# Designing a helical minibinder against CheX

The site on chemotaxis protein CheX from Oryzihumus poses a problem of mixed chemistry. Leucine, methionine and phenylalanine side chains lie beside acidic residues and the ends of helices, so a binder has to cover greasy surface without burying polar groups that have no partner.

Target sequence: MTLDPKDLAEIEEIARDVWSSLLGLEITVAQAPDACPEEVATAVVTVSGDAHGVVGVQTSGAGARAMAAAMFMMGADEVGEAEVADALGELTNVVGGNVKGLLPGSNRLSLPTVLDGGVEDPRDLTRPPLAEVFLSCDGEPVLIALYALAAVPSAATPERILS

Starting design, a 76-residue minibinder: SARLRELLRHFFYVLKANVRKKFGAEFATDASYRDNPEVRAFSVEIGRKFGRMMGLSEAEIEEFLRMFREELRRRP

Predicted complex (target, then binder):
């Protein structure tokens, strides 16, 4: 599946709407960073049905903590790994649901998976993404990416009924 | 409204995190939000704070809290 420039602009608008509505934060288009942040936090959701793919949201460790603090209305000293995982998962679920709406046909969204570290997953997310949107929130990098679903079938992938 | 319903769905995530932090994970349940006086009072406090953060008017916050109480009543 190939996305055109119109689809990338729609993903940018989704990001602005989601960050505003869930976090009360502004997010802006950015250039791809010269180097990967030393610490990263990533979550993914699988889209299945007439389209097949994985939607990923990645940010820096500092970005993930700031996002969790905003989402849960907590001080920075109150945010731990559980809060970060929950917030990143919920954010990715909402982003993924909106991106699903851009895809053709009737599709379903999996539950979010929060990855330990970089983009490493049995769905082969080490391959280059099909599309990438680079953004910045309060000086921290954000990447929204669409990946191809690996050819290895999941025998028991749970389907999730969402909004 | 569709907006308030989506906010309510999101609010349950926010509430769970805050109740877990303040009272412990065993209290982050629908039964506690409904029936435990301290957790219930806290849930309303967090709901008002959430509503203000999301830009709801005071009237919309009262409607939102009513929707929250009704949803809890519906749950086991």
């Amino acid at each position: 599946m190939t996305l055109d420039p119109k689809d990338l602009a729609e993903i940018e608008e989704i990001a602005r709407d989601v960050w505003s509505s869930l976090l009360g934060l502004e997010i802006t288009v950015a250039q791809a960073p010269d180097a990967c942040p030393e610490e990263v936090a990533t979550a993914v959701v699988t889209v299945s049905g007439d389209a097949h793919g994985v939607v990923g949201v990645q940010t820096s460790g500092a970005g993930a903590r700031a996002m969790a603090a905003a989402m849960f209305m907590m001080g920075a000293d109150e945010v731990g790994e559980a809060e970060v995982a929950d917030a990143l998962g919920e954010l990715t679920n909402v982003v993924g649901g909106n991106v699903k709406g851009l895809l053709p046909g009737s599709n379903r969204l999996s539950l979010p998976t929060v990855l330990d570290g970089g983009v490493e997953d049995p769905r082969d997310l080490t391959r280059p993404p099909l599309a990438e949107v680079f953004l910045s929130c309060d000086g921290e990098p954000v990447l929204i990416a669409l990946y191809a679903l690996a050819a290895v079938p999941s025998a028991a992938t749970p389907e999730r009924i969402l909004s | 409204s569709a907006r308030l319903r989506e906010l309510l769905r999101h609010f349950f995530y926010v509430l769970k995190a805050n109740v877990r932090k303040k009272f412990g994970a065993e209290f982050a349940t629908d039964a506690s939000y409904r029936d435990n006086p301290e957790v219930r009072a806290f849930s309303v406090e967090i709901g008002r704070k959430f509503g203000r953060m999301m830009g709801l008017s005071e009237a919309e916050i009262e409607e939102f809290l009513r929707m929250f109480r009704e949803e809890l009543r519906r749950r086991p």

All structures and binding outcomes here are computational estimates, and none has been measured.

At the start, the binder's helix 1 runs across the target's Leu22, Met71 and Phe72 and forms salt bridges with its Glu83, Asp86 and Glu90. The binder's helix 3 meets the target's Ser21, Leu22 and Met73. Each step makes substitutions in the working design, the best binder up to that point, and is judged against it.

## Helix 1 and the acidic side of the site

Introduce H10K+K21Y and the predicted result is a steep decline in binding. The binder's His10 lies against the target's Leu22 and Met71 and hydrogen-bonds to Glu90, while binder Lys21 touches target Met74 and Glu78 and pairs with Glu83. The variant has no reliable placement on the target. Tyrosine cannot keep that salt bridge, and lysine may sit badly among hydrophobic neighbours, but their effects cannot be separated. Neither is kept.

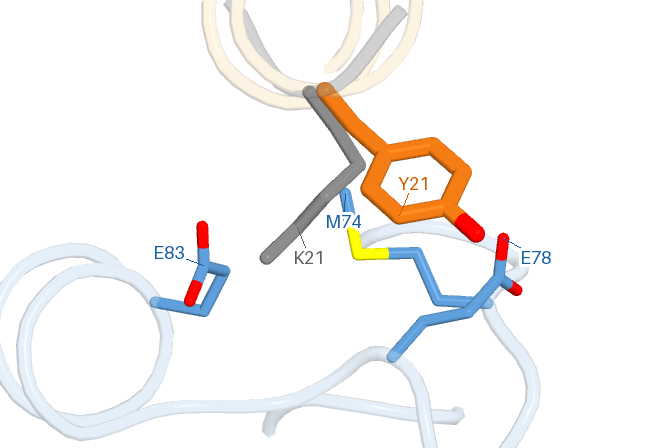
K21Y, laid onto the earlier pose near target Met74, Glu78 and Glu83, with the old side chain gray, the new one orange and target residues blue. Here and below, any dashes link polar atoms that lie close in one sampled model; the text counts only contacts that most of the models share.

For the H10A+K16R variant, predicted affinity improves greatly. Ala10 sits against the target's Ser21 and Leu22, and Arg16 forms a salt bridge with target Glu90, where Lys16 had no stable contact. The binder shifts: its Arg9 gives up Glu90, and its Glu6 and Leu7 reach target Ser21, although Glu6 also nears the like-charged target Asp17. A smaller residue at position 10 may let the helix settle while arginine takes over the acid. Both substitutions enter the working design and share the credit.

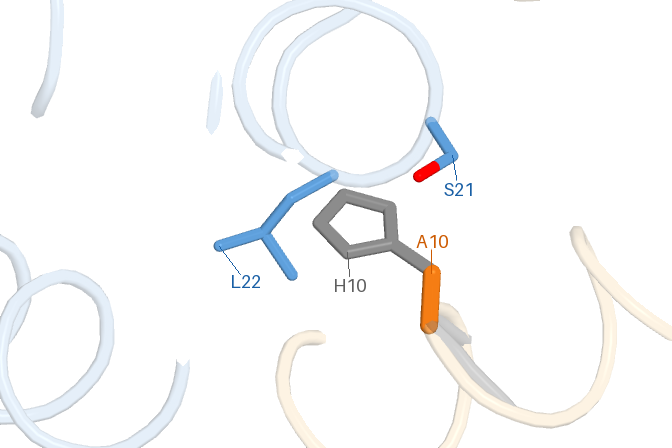
H10A beside target Ser21 and Leu22, with the old binder laid onto the new pose.

The A17S+K21E variant appears, in the model, to bind far more weakly than the working design. Binder Ala17 rests on the target's Met71 and Phe72, and binder Lys21 lies along Phe72 and pairs with target Glu83. No dependable pose emerges after the change. A hydroxyl on the hydrophobic patch and an acid facing an acid are both plausible causes, and the pair is dropped.

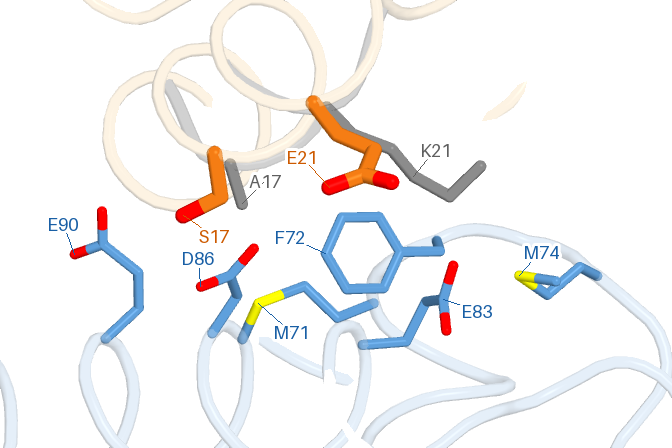
A17S+K21E, laid onto the earlier pose near target Met71, Phe72, Glu83 and Asp86.

## Where the two binder helices meet the target

With R16Y+M54N, the prediction is much worse binding. The substitutions remove the binder's Arg16 salt bridge to target Glu90 and the Met54 side chain that covers target Ser21 through Gly24. The variant cannot be placed with confidence. Tyrosine lacks the charge and asparagine may lack the reach, so either could be responsible. The working design stands.

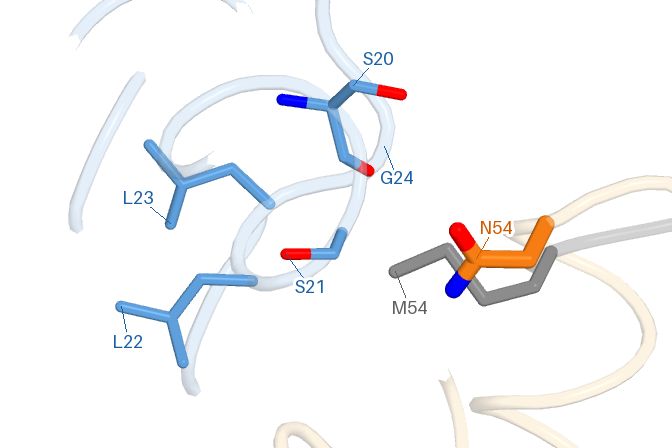
M54N beside the target stretch from Ser20 to Gly24.

The computed binding call for F50Y is a gain. Binder Phe50 only grazes the target's Ser21, Leu22 and Met73, whereas Tyr50 hydrogen-bonds to the backbone of Ser21. The added hydroxyl probably gives a loosely engaged ring a definite anchor. Binder Glu6 also leaves target Asp17 and Ser21, which may relieve some repulsion. Tyr50 is carried forward.

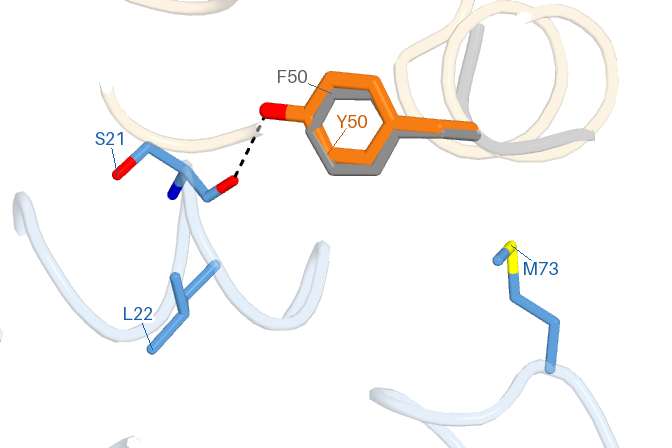
F50Y near target Ser21, Leu22 and Met73.

Make A17I+N18D and modelled binding falls sharply. Binder Ala17 fits against target Met71 and Phe72, while binder Asn18 touches Phe72 and hydrogen-bonds to the Met71 backbone. The variant finds no convincing pose. Isoleucine may be too bulky here, and aspartate lacks the amide that can donate to a backbone carbonyl. Both are discarded.

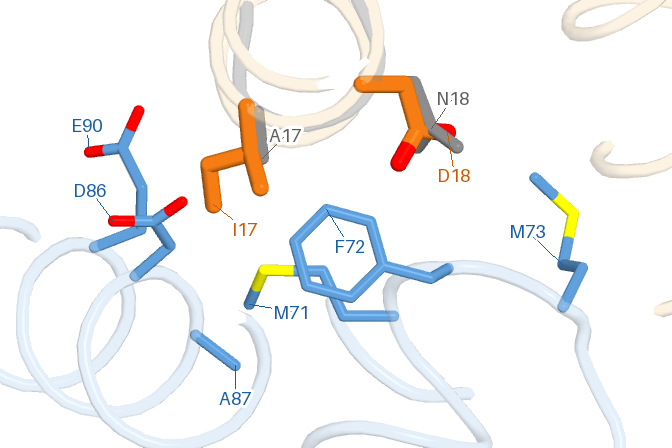
A17I+N18D, laid onto the earlier pose near target Met71, Phe72 and Glu90.

## Around the target's Met73 and Ser21

For M53R, computed affinity declines steeply. Binder Met53 lies between target Leu23 and Met73; Arg53 touches Ala70 and Met73 instead and makes no hydrogen bond. Helix 1 also trades contacts with target Ser21, Leu22 and Val94 for others with Phe72 and Glu90. In this variant the arginine seems to bring a charge into the interface without satisfying it, and it is not adopted.

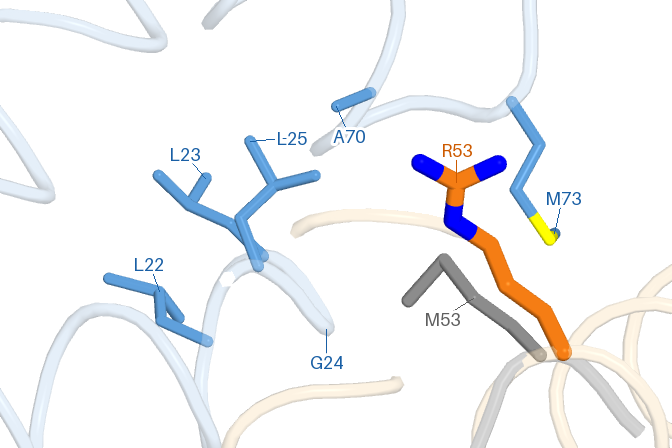
M53R among target Leu22, Leu23, Ala70 and Met73.

It seems from the prediction that A10L+N18I binds far less strongly than the working design. Binder Ala10 sits close to target Ser21, where leucine may not fit, and isoleucine cannot reproduce the hydrogen bond from binder Asn18 to the target's Met71 backbone. With no trustworthy pose, both explanations remain inferences. Neither substitution stays.

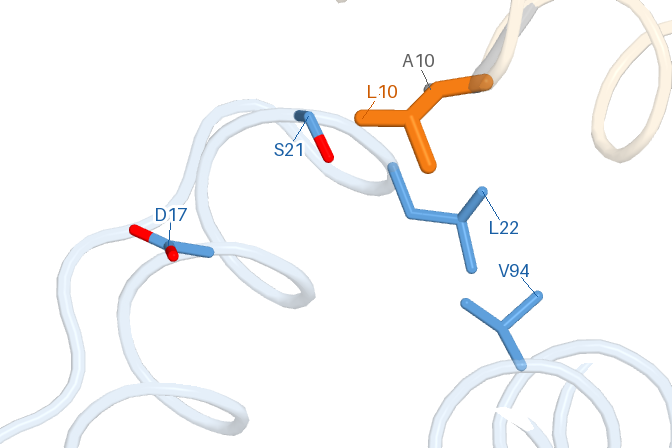
A10L, laid onto the earlier pose near target Ser21, Leu22 and Val94.

L7I+M53I is expected to bind much worse. Ile7 loses the contact that Leu7 makes with target Ser21, and Ile53 keeps target Met73 but no longer reaches Leu23. Binder Lys49 also comes off Met73. Branching close to the backbone may cost both positions their reach, even though they stay hydrophobic. The pair is set aside.

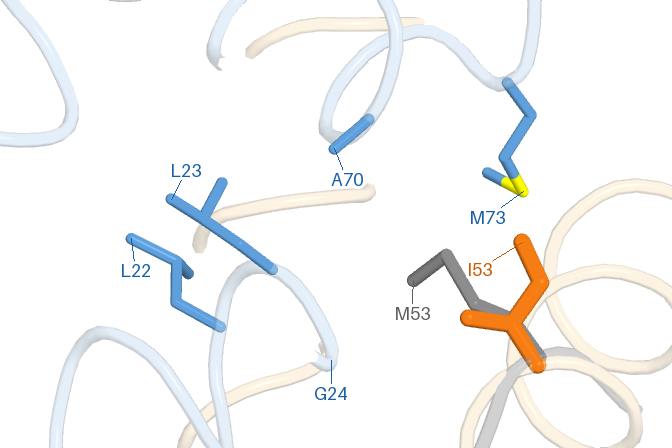
M53I near target Leu23, Ala70 and Met73.

The predicted call for K49V is a loss. Valine touches target Met73, as the lysine does, but binder Met53 loses that residue while binder Tyr50 picks it up. The contacts explain little here, though lysine's long chain may cover the methionine better. Lys49 remains.

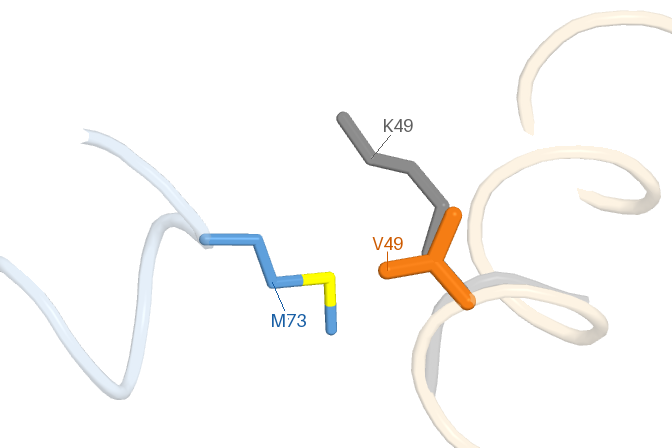
K49V beside target Met73.

Introduce L7Q+I46W and the model gives a large decline in binding. Gln7 loses Leu7's contact with target Ser21. Trp46 keeps Ile46's contact with target Met73 and adds Phe72, but binder Met54 leaves target Gly24. The large ring may unseat helix 3, or the loss at position 7 may dominate. Both are left out.

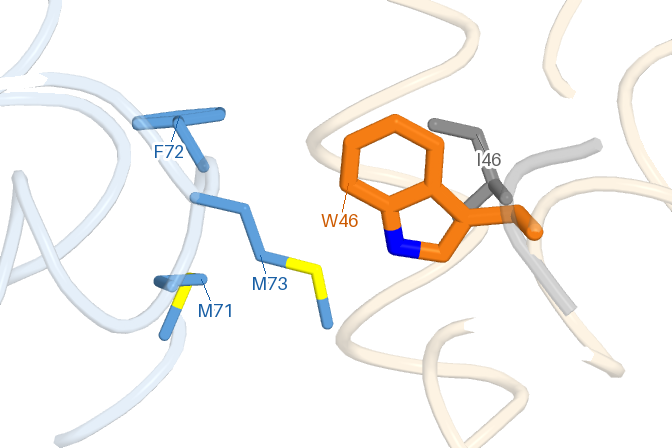
I46W near target Met71, Phe72 and Met73.

## The target's Ser20 to Gly24 stretch and its neighbours

For D30P+M54Q, predicted affinity holds about steady. Binder position 30, in helix 2, has no lasting target contact as either residue. Gln54 replaces methionine's packing against target Ser21 and Gly24 with hydrogen bonds to the Ser20 and Ser21 backbone, while binder Met53 moves from target Met73 toward Gly24. This looks like an even trade, and the working design is unchanged.

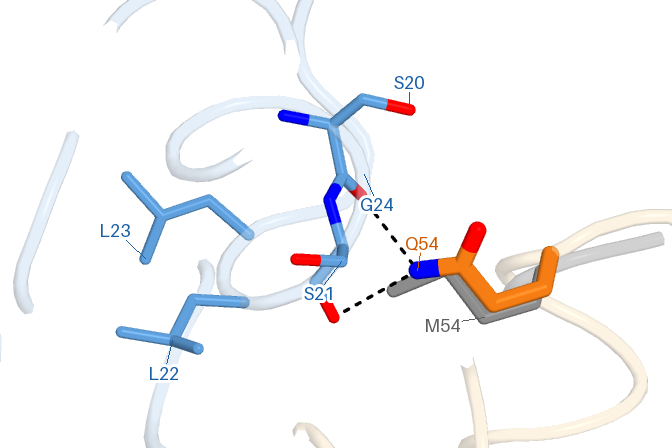
M54Q beside target Ser20, Ser21 and Gly24.

The A10V+V14S variant is modelled to bind less strongly than the working design. Val10 touches target Leu22 as well as Ser21, but Ser14 only brushes Leu22 and Met71, where Val14 sits firmly on Leu22. Binder Ile46 and Met53 also lose target Met73. Weaker hydrophobic cover at position 14 or crowding at position 10 could account for it, and neither is retained.

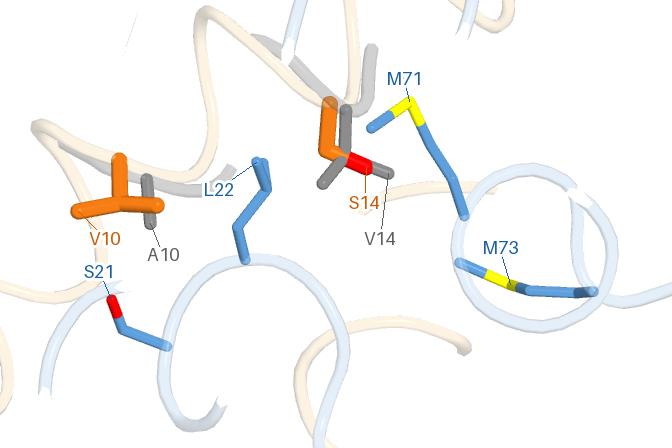
A10V+V14S near target Ser21, Leu22 and Met71.

With M53R+M54Q, the prediction is better binding. Arg53 keeps methionine's contacts with target Leu23 and Met73 and adds hydrogen bonds to the backbone of Leu22, Leu23 and Ala70. Gln54 exchanges packing for a hydrogen bond to the target's Ser20 backbone. Binder Lys49 gains a bond to the Met73 backbone, and binder Tyr13 reaches target Leu22.

Arg53 alone is strongly unfavourable in the predictions and Gln54, alongside D30P, is neutral, so the gain appears to need both. Glutamine may let arginine reach the carbonyls at the target's helix ends, which are natural partners for a positive hydrogen-bond donor. Both join the working design.

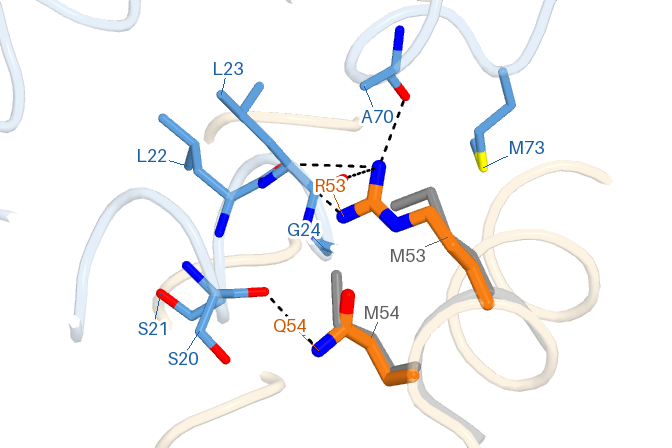
M53R+M54Q among target Ser20, Leu22, Leu23, Ala70 and Met73.

## The interface margin and the contacts along both helices

The computed call for A25S is essentially no change. This binder loop position makes no persistent target contact as alanine or serine. A salt bridge appears between binder Arg20 and target Glu90 without evident benefit, and Ala25 stays.

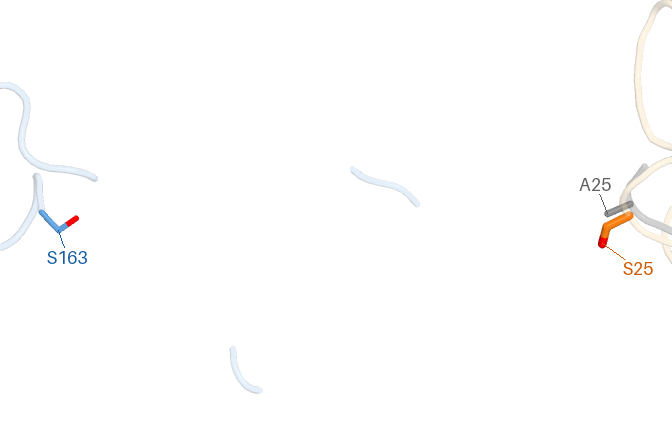
A25S shown with target Ser163.

Make A10I+I46V and expected binding drops heavily. Ile10 meets target Met71 and Glu90 rather than Ala10's partner Ser21, and Val46 scarcely reaches Ile46's partner Met73. The pose shifts: binder Tyr13 and Val14 leave target Leu22, and binder Arg9 returns to Glu90, as in the starting design. Bulk at position 10 may push helix 1 back, though the shorter residue at 46 could contribute. Neither is kept.

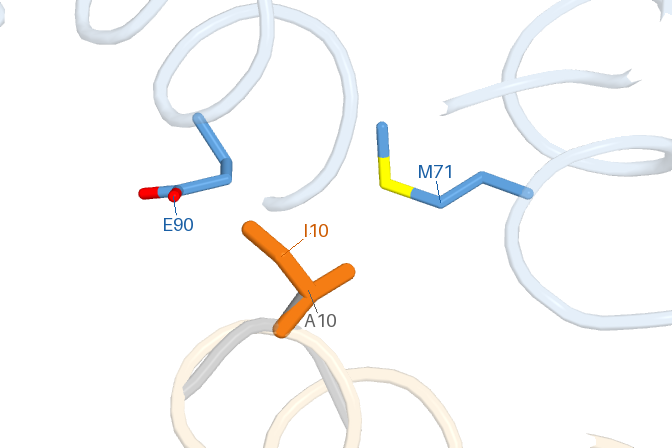
A10I near target Met71 and Glu90, with the old binder laid onto the new pose.

For Y50H, modelled affinity declines. Histidine keeps tyrosine's hydrogen bond to the target's Ser21 backbone, and binder Gln54 gains one there too. However, binder Tyr13 loses target Leu22, and binder Lys49 loses its bond to the target's Met73 backbone. Tyrosine's greater length may allow the Ser21 bond at a spacing that suits those neighbours, so Tyr50 remains.

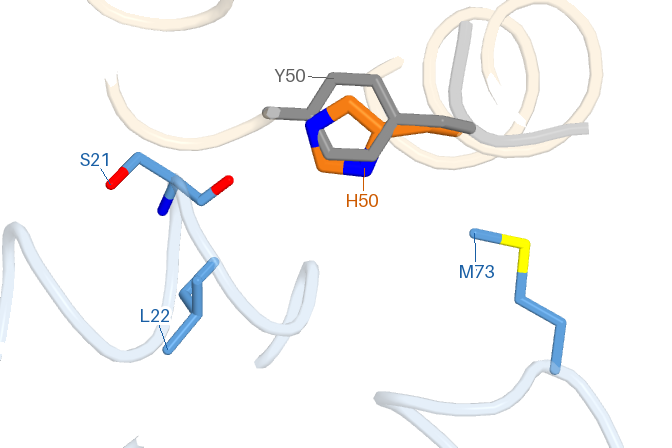
Y50H near target Ser21, Leu22 and Met73.

## What this surface asks of a binder

The best design carries H10A+K16R+F50Y+M53R+M54Q. It has a confidently modelled interface and is predicted to bind far better than the starting design.

Final sequence: SARLRELLRAFFYVLRANVRKKFGAEFATDASYRDNPEVRAFSVEIGRKYGRRQGLSEAEIEEFLRMFREELRRRP

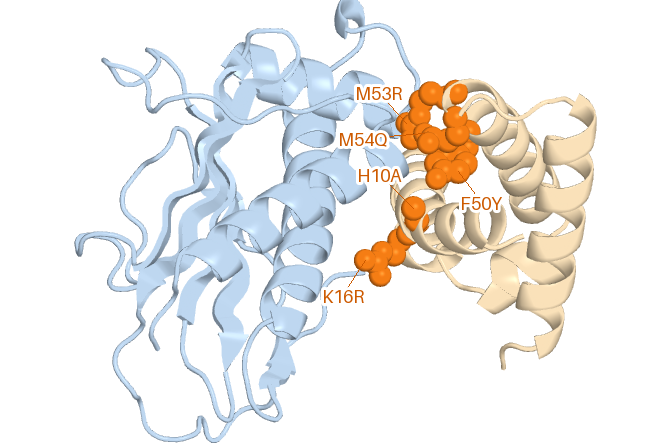
The final complex, with the target pale blue, the binder pale orange and the side chains that differ from the start as orange spheres.

On binder helix 1, the predictions favor small alanines at positions 10 and 17, against target Ser21 and the Met71 and Phe72 patch respectively. Tyr13 and Val14 cover target Leu22, and Asn18 offers an amide to the target's Met71 backbone. Arg16 and Lys21 put positive charge beside target Glu90 and Glu83. These preferences come from modelled contacts and paired substitutions, so the individual contributions are uncertain.

On binder helix 3, they favor Ile46 and the long Lys49 against target Met73, together with side chains that hydrogen-bond to the target's backbone: Tyr50 to Ser21, Gln54 to Ser20, and Arg53 to Leu22, Leu23 and Ala70.

The predictions argue against bulk at binder positions 10 and 17, acids facing the target's acidic side, loss of the amide at 18, shorter side chains at 49 or 50, and arginine at 53 without its glutamine neighbour.